A DUF5615 domain and a nanobody: reading the interface one mutation at a time

The surface the binder covers on this target, a DUF5615 domain-containing protein from Alphaproteobacteria, has two parts. One is a helical face where small nonpolar residues sit among charged ones. The other is a strand near the end of the chain, with an aromatic residue from a neighboring strand close by. The binder is a nanobody. Every structure and outcome described here is a model's computed opinion of the interface, and nothing has been measured at the bench.

Target sequence: MKFIIDSQLPPALAVRLTAMGHASWHIGELAALDAPDAAICALAAQRGCAIISKDADFLRLTMSHGVPLLWLRVGNCSNASLLDIVCGRMAVVVATFEGGERIVELR
Starting nanobody sequence: QVQLVESGGGLVQAGGSLRLSCAASGFTVRSYVMAWYRQAPGKEREWVAAIYAGGSRTKYADSVKGRFTISRDNAKNTVYLQMNSLKPEDTAVYYCYVLMRTEYWGQGTQVTVSA

Backbone model:
Amino acid sequence: MKFIIDSQLPPALAVRLTAMGHASWHIGELAALDAPDAAICALAAQRGCAIISKDADFLRLTMSHGVPLLWLRVGNCSNASLLDIVCGRMAVVVATFEGGERIVELR
Amino acid sequence: QVQLVESGGGLVQAGGSLRLSCAASGFTVRSYVMAWYRQAPGKEREWVAAIYAGGSRTKYADSVKGRFTISRDNAKNTVYLQMNSLKPEDTAVYYCYVLMRTEYWGQGTQVTVSA
């Protein structure tokens, strides 16, 4: 399963997910960092990607574009901890999206 | 309310077997991806196994492939982890886990594998 990583998340997440077999791109590799959220959703739909973001604004946009969303609501933590949490859940997150869920929330 | 209750942990010698159970309430285990995680002292929780919603498709971490089997009994609303050929490095607290829109965890059951 493929992912686009929102600008406020570390680029290292895309590197680590790709190494795990989930081809992933930080949005900065694909578009301007200030690209509108709707443009990011359109790009994800075109590429067959899910989006990973902390931003609740993606809830409505991903639903309207038919794009899966991994919505991160983890508290304050280091980038290393964030990567460990997301990567440690990825097998179950992917299985859940493959089962038809469109929004998955990690807290 | 969603609740997950693990049982079946204990002390076992290397090479031995244990079967963990996760009794679920507040949802139907058939309808969701169910998983097992484990956490050794001083380490982060690591994914062990998952069973897909609706069927019997399963996935395993490389460290347990061929030794552990996840299964589901929909009539009992229960998920199992059969652990064979146990090694000391399998020593951990094992957690049942479900990911609905958000994640839910059980309380954990201790598995200790002696050399």

On the target's helical face, A91, V92, A95 and T96 offer a mostly nonpolar strip, with R89 at one side and E98 at the other. The strand contributes I103, V104, E105 and L106, and W71 lies nearby. In the starting design, V33 of the binder's CDR1 packs on V92, A95 and T96. In CDR2, Y52 packs on A95 and hydrogen-bonds to E98, which also forms a salt bridge with R57. In CDR3, Y97 packs on R89 and V92, L99 reaches V92, V93 and V104, R101 lies along I103 and E105, and E103 forms a salt bridge with R89. The framework residues Y37, W47 and W105 add contacts to the helical face. This starting design is the first current lead, and each design below is built on whichever lead stands at the time.

The first design changes L to I at position 99, in the middle of CDR3. It is predicted to be neutral, so the current lead stays. L99 packs on the target's V92, V93 and V104, while I99 packs on T96 and V104. The two side chains are similar in size and both are nonpolar, which probably explains why the exchange costs so little.

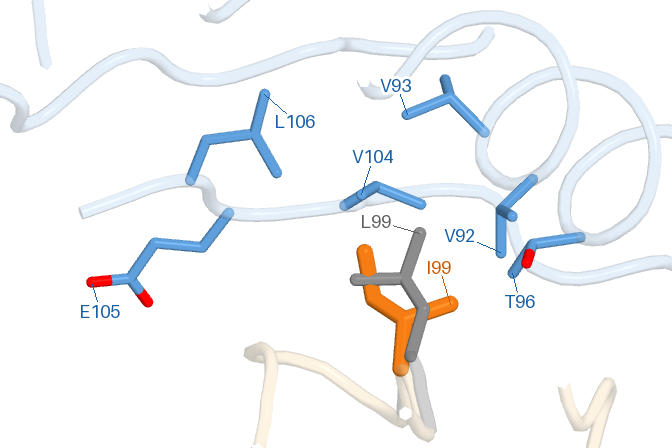
Close-up of L to I at position 99, with the old side chain in gray, the new one in orange and target residues V92, V93, T96, V104, E105 and L106 in blue. Throughout, dashed lines are the polar contacts of just the one model drawn; some don't hold up in repeat predictions, and the text doesn't count them.

Another design makes two CDR3 mutations together, L to K at position 99 and R to G at position 101. It is expected to be a much weaker binder, and the lead is kept. The model cannot place either new residue with confidence, so the nonpolar contacts of L99 and the contacts of R101 with I103 and E105 have no dependable replacement. A charged lysine is a likely poor fit among valines, but the pair doesn't show which mutation does the harm.

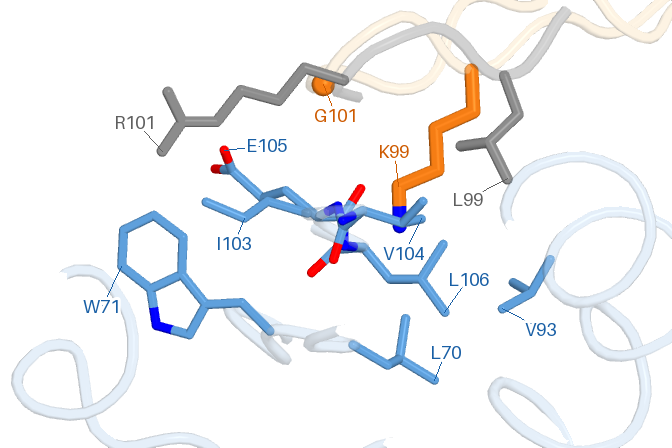
Close-up of L to K at position 99 and R to G at position 101, laid onto the earlier design's pose, with target residues L70, W71, V93, I103, V104, E105 and L106.

The next design pairs V to F at position 33, in CDR1, with R to K at position 101. It falls far behind in the prediction and is set aside. V33 had been packing on V92, A95 and T96, and R101 on I103, but the model gives no reliable placement for F33 or K101. Phenylalanine is much larger than valine and may not fit the same space, whereas R to K keeps the positive charge. Even so, the two effects can't be separated here.

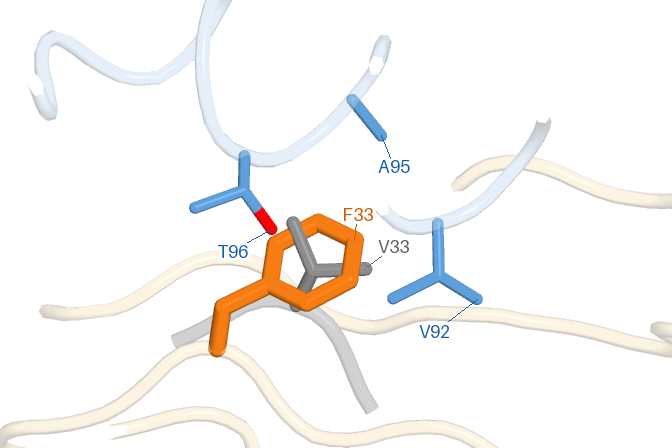
Close-up of V to F at position 33, with target residues V92, A95 and T96.

At position 102, also in CDR3, T becomes K. This design is a better predicted binder and becomes the current lead, so K102 is carried forward. The contacts do not explain the gain: T102 only grazed E105 and R107, and K102 only grazes R107, which is itself positively charged. Nearby, L99 gives up V93 and gains L106, E103 now packs on R89 as well as pairing with it, and R101 loses its backbone hydrogen bond with E105.

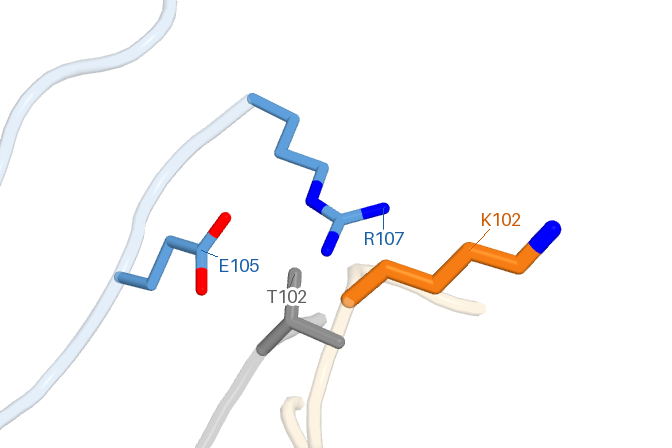
Close-up of T to K at position 102, with target residues E105 and R107.

In CDR2, the following design changes Y to R at position 52. The prediction calls it neutral, and the lead doesn't change. Y52 packs on A95 and E98 and hydrogen-bonds to E98. R52 still packs on A95 and forms a salt bridge with E98, but R57 loses its own salt bridge there. One positive partner seems to have replaced another beside the same negative residue, which would fit a result with no clear change.

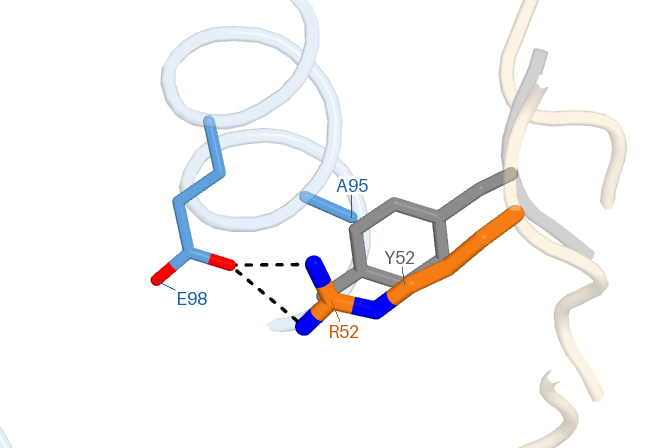
Close-up of Y to R at position 52, with target residues A95 and E98.

The same position is then changed from Y to L. This one is expected to be a weaker binder, and the lead remains as it was. L52 keeps the packing on A95 but loses the hydrogen bond to E98, since its side chain has no polar group. K59 of the binder picks up a salt bridge with E98, and V33 loses its contact with V92. Which of these shifts matters most is not clear from the contacts.

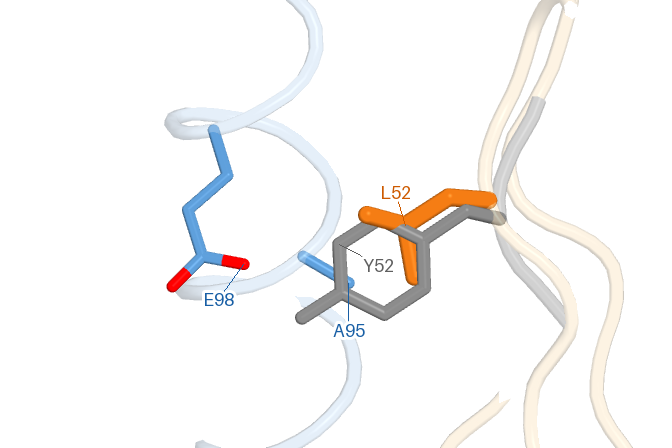
Close-up of Y to L at position 52, with target residues A95 and E98.

Two CDR2 mutations come together in the next design, Y to R at position 52 and R to H at position 57. Together they are predicted to be neutral, and neither is kept. R52 forms the salt bridge with E98, while H57 has no steady contact with the target. It appears that R52 can stand in for R57 as the positive partner of E98.

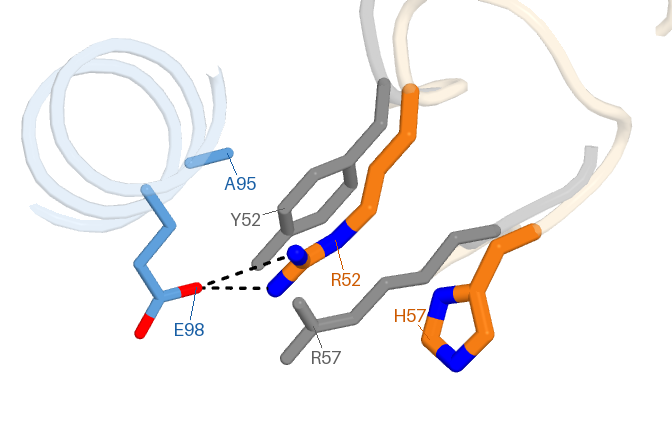
Close-up of Y to R at position 52 and R to H at position 57, with target residues A95 and E98.

At the start of the CDR3 contact region, Y becomes D at position 97. The mutation is predicted to be strongly deleterious, and the lead holds. Y97 packs on R89 and V92, and the model finds no trustworthy placement for D97. Although aspartate's charge is opposite to that of R89, it is small and has no aromatic ring, so it probably can't replace tyrosine's broad packing.

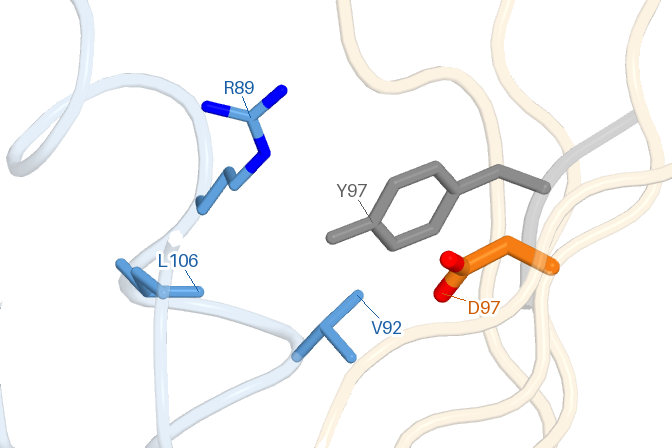
Close-up of Y to D at position 97, with target residues R89, V92 and L106.

The following design combines A to I at position 35, in CDR1, with L to H at position 99. It comes out far behind in the prediction and is not adopted. A35 had only a marginal contact with V92, whereas L99 packed on V92 and L106. Neither replacement is placed with confidence. Histidine is more polar than leucine and may suit this nonpolar spot poorly, but the bulkier I35 could be at fault too.

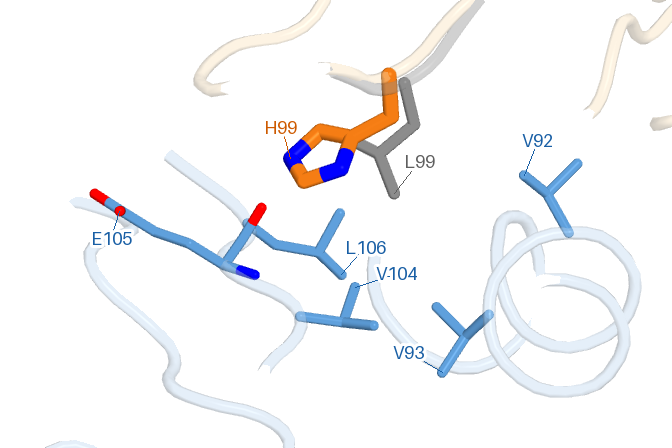
Close-up of L to H at position 99, laid onto the earlier design's pose, with target residues V92, V93, V104, E105 and L106.

Position 97 is tried again, this time from Y to L. The design is a poorer predicted binder, so Y97 stays in the lead. L97 still packs on V92 but no longer on R89. Y37 picks up packing on R89, yet this does not make up the difference. Leucine is nonpolar but not aromatic, and tyrosine's ring is probably what lets it cover both residues.

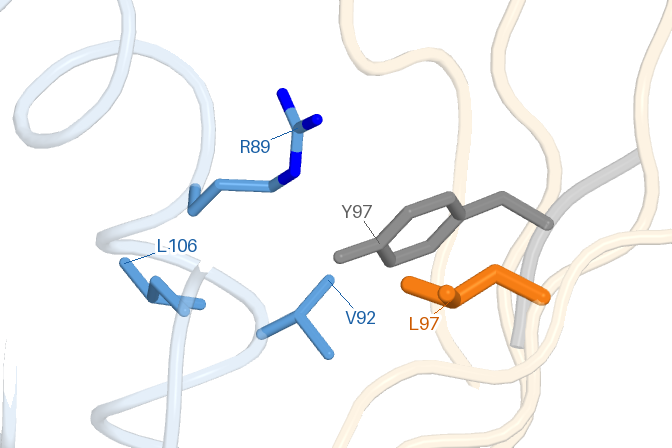
Close-up of Y to L at position 97, with target residues R89, V92 and L106.

At position 50, in CDR2, A becomes L. This design is expected to be a stronger binder and is the new current lead, with L50 added to K102. A50 had no steady contact with the target, while L50 packs on A91, V92 and A95. The larger nonpolar side chain likely covers a part of the helical strip that alanine was too small to reach.

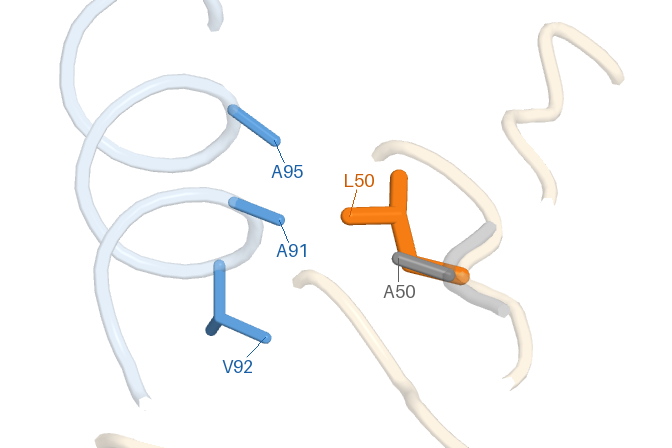
Close-up of A to L at position 50, with target residues A91, V92 and A95.

The next design takes L to G at position 99. It is predicted to be deleterious, and L99 is retained. L99 packs on V92, V104 and L106, whereas G99 has only a faint contact with T96. R101 regains its contacts with I103 and E105, and K102 now packs on E105, but these don't compensate. Glycine has no side chain to fill the nonpolar space, which is the likely reason.

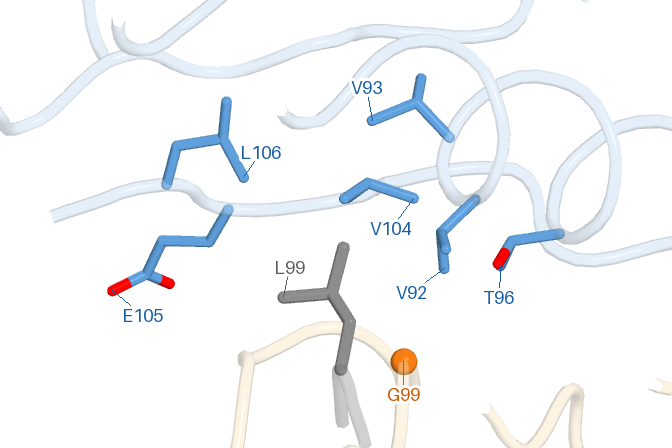
Close-up of L to G at position 99, with target residues V92, V93, T96, V104, E105 and L106.

Back at position 52, Y becomes V. The design ranks level with the current lead in the prediction, and the lead is unchanged. V52 has no steady contact with the target, so both the packing and the hydrogen bond of Y52 are gone. Given that L at the same position was predicted to be worse while keeping more contact, the contacts do not explain this result.

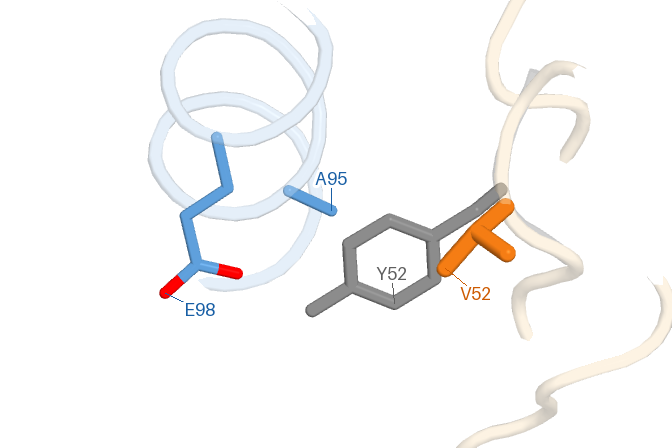
Close-up of Y to V at position 52, with target residues A95 and E98.

Another design joins Y to R at position 52 with R to F at position 101. It comes out ahead in the prediction and becomes the current lead, carrying both mutations forward. R52 packs on A95 and forms a salt bridge with E98, as before at the expense of R57's. R101 had only grazed E105 and R107, while F101 packs on W71, I103 and E105 and shares a backbone hydrogen bond with E105. Aromatic packing against W71 and I103 is a plausible source of the gain, though the pair alone doesn't prove it.

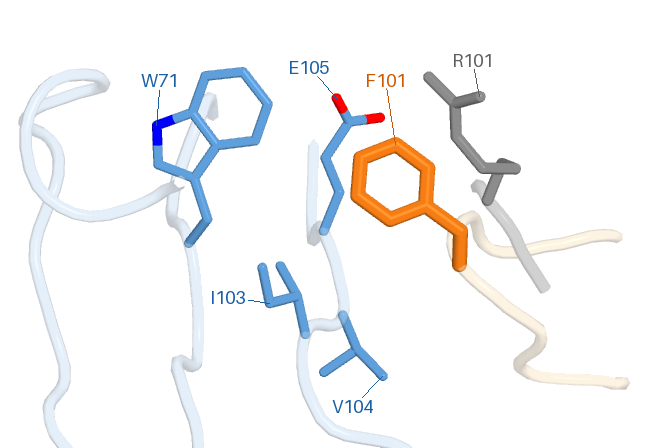
Close-up of R to F at position 101, with target residues W71, I103, V104 and E105.

Position 101 then goes from F to K. The design is expected to be a weaker binder, so F101 is kept. K101 has only a slight contact with E105, and the packing on W71 and I103 is lost. Lysine's charge is opposite to that of E105, but this apparently doesn't make up for the lost nonpolar surface.

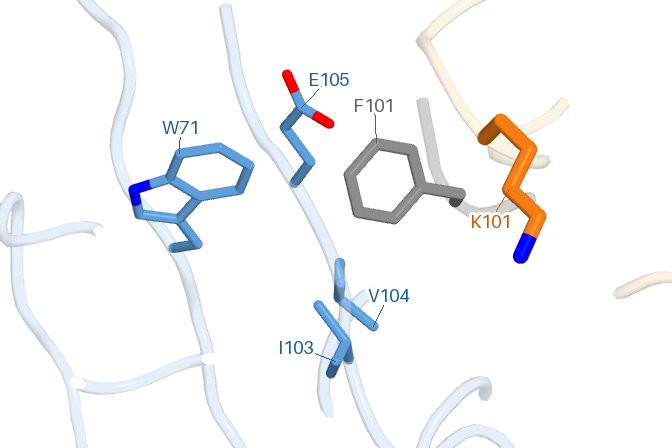
Close-up of F to K at position 101, with target residues W71, I103, V104 and E105.

Next door, K becomes R at position 102. The mutation is predicted to be neutral, and K102 stays. R102 packs on E105 and forms a salt bridge with it, where K102 made only light contact. It also sits near R107, another positive charge, and that repulsion may offset the new attraction.

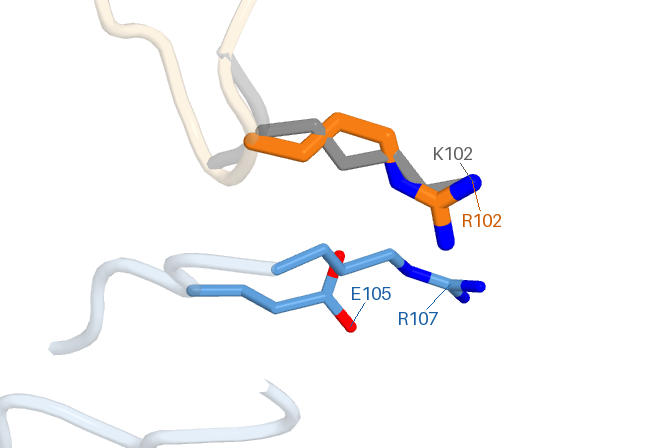
Close-up of K to R at position 102, with target residues E105 and R107.

The following design changes V to L at position 33 and L to P at position 99. It is expected to be a far weaker binder and is dropped. V33 packs on A95, and L99 on V92, V93 and V104, but the model offers no dependable position for either new residue. Proline restricts the backbone and may disturb the CDR3 loop, although L33 can't be ruled out as a cause.

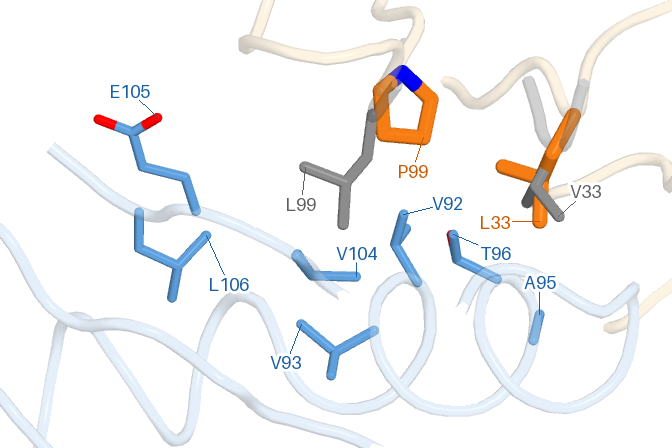
Close-up of V to L at position 33 and L to P at position 99, with target residues V92, V93, A95, T96, V104, E105 and L106.

A further design changes F to N at position 101. It is a poorer predicted binder, and the lead stands. N101 makes a hydrogen bond to R107 through its own backbone but loses the packing on W71, I103 and E105. V33 gains V92, and L99 trades V93 for L106. A small polar side chain probably can't replace phenylalanine's nonpolar surface.

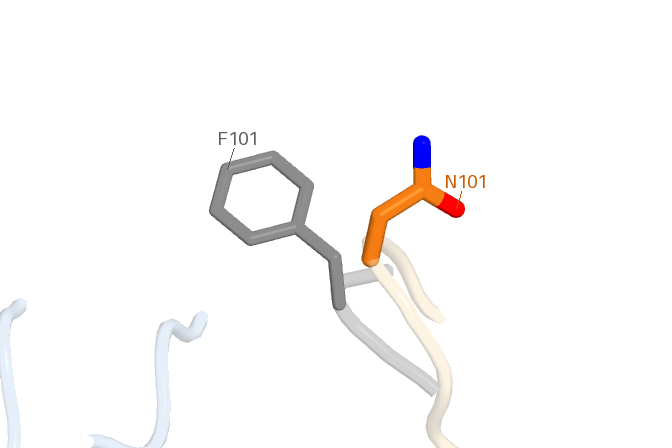
Close-up of F to N at position 101, with the old binder laid onto the new pose and no target residue near enough to be drawn.

The best design overall is therefore the one with L50, R52, F101 and K102, and it is predicted to bind much more strongly than the starting nanobody.

Final nanobody sequence: QVQLVESGGGLVQAGGSLRLSCAASGFTVRSYVMAWYRQAPGKEREWVALIRAGGSRTKYADSVKGRFTISRDNAKNTVYLQMNSLKPEDTAVYYCYVLMFKEYWGQGTQVTVSA

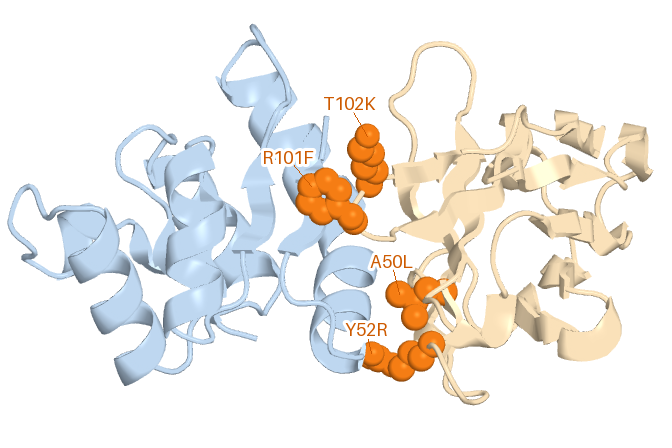
The whole final complex, with the target in pale blue, the binder in pale orange and the side chains that differ from the start as orange spheres.

For this target, the predictions favor a binder that covers the nonpolar helical strip and also reaches the strand. Position 50 favors a larger nonpolar side chain such as leucine over A91, V92 and A95. Position 97 favors tyrosine across R89 and V92, since leucine is predicted to be weaker and aspartate much weaker. Position 99 favors a nonpolar side chain of leucine's size: isoleucine is about equal and glycine is worse. Lysine, histidine and proline there appear only in failed pairs, so they are best treated with caution. Position 101 favors phenylalanine near W71 and I103, and replacing it with lysine or asparagine is predicted to lose ground.

Other positions are less settled. At 52, arginine and valine score level with tyrosine while leucine falls behind, so contact with E98 from this position does not look essential. Lysine at 102 is predicted to help, and arginine does equally well, but the contacts don't say why. Larger residues at 33 were tried only alongside other mutations, so keeping valine is the cautious choice. E103, which pairs with R89, was never varied, and its importance remains an inference from the model. What the predictions most clearly advise against is giving up nonpolar or aromatic packing at 97, 99 or 101 for a small or charged side chain.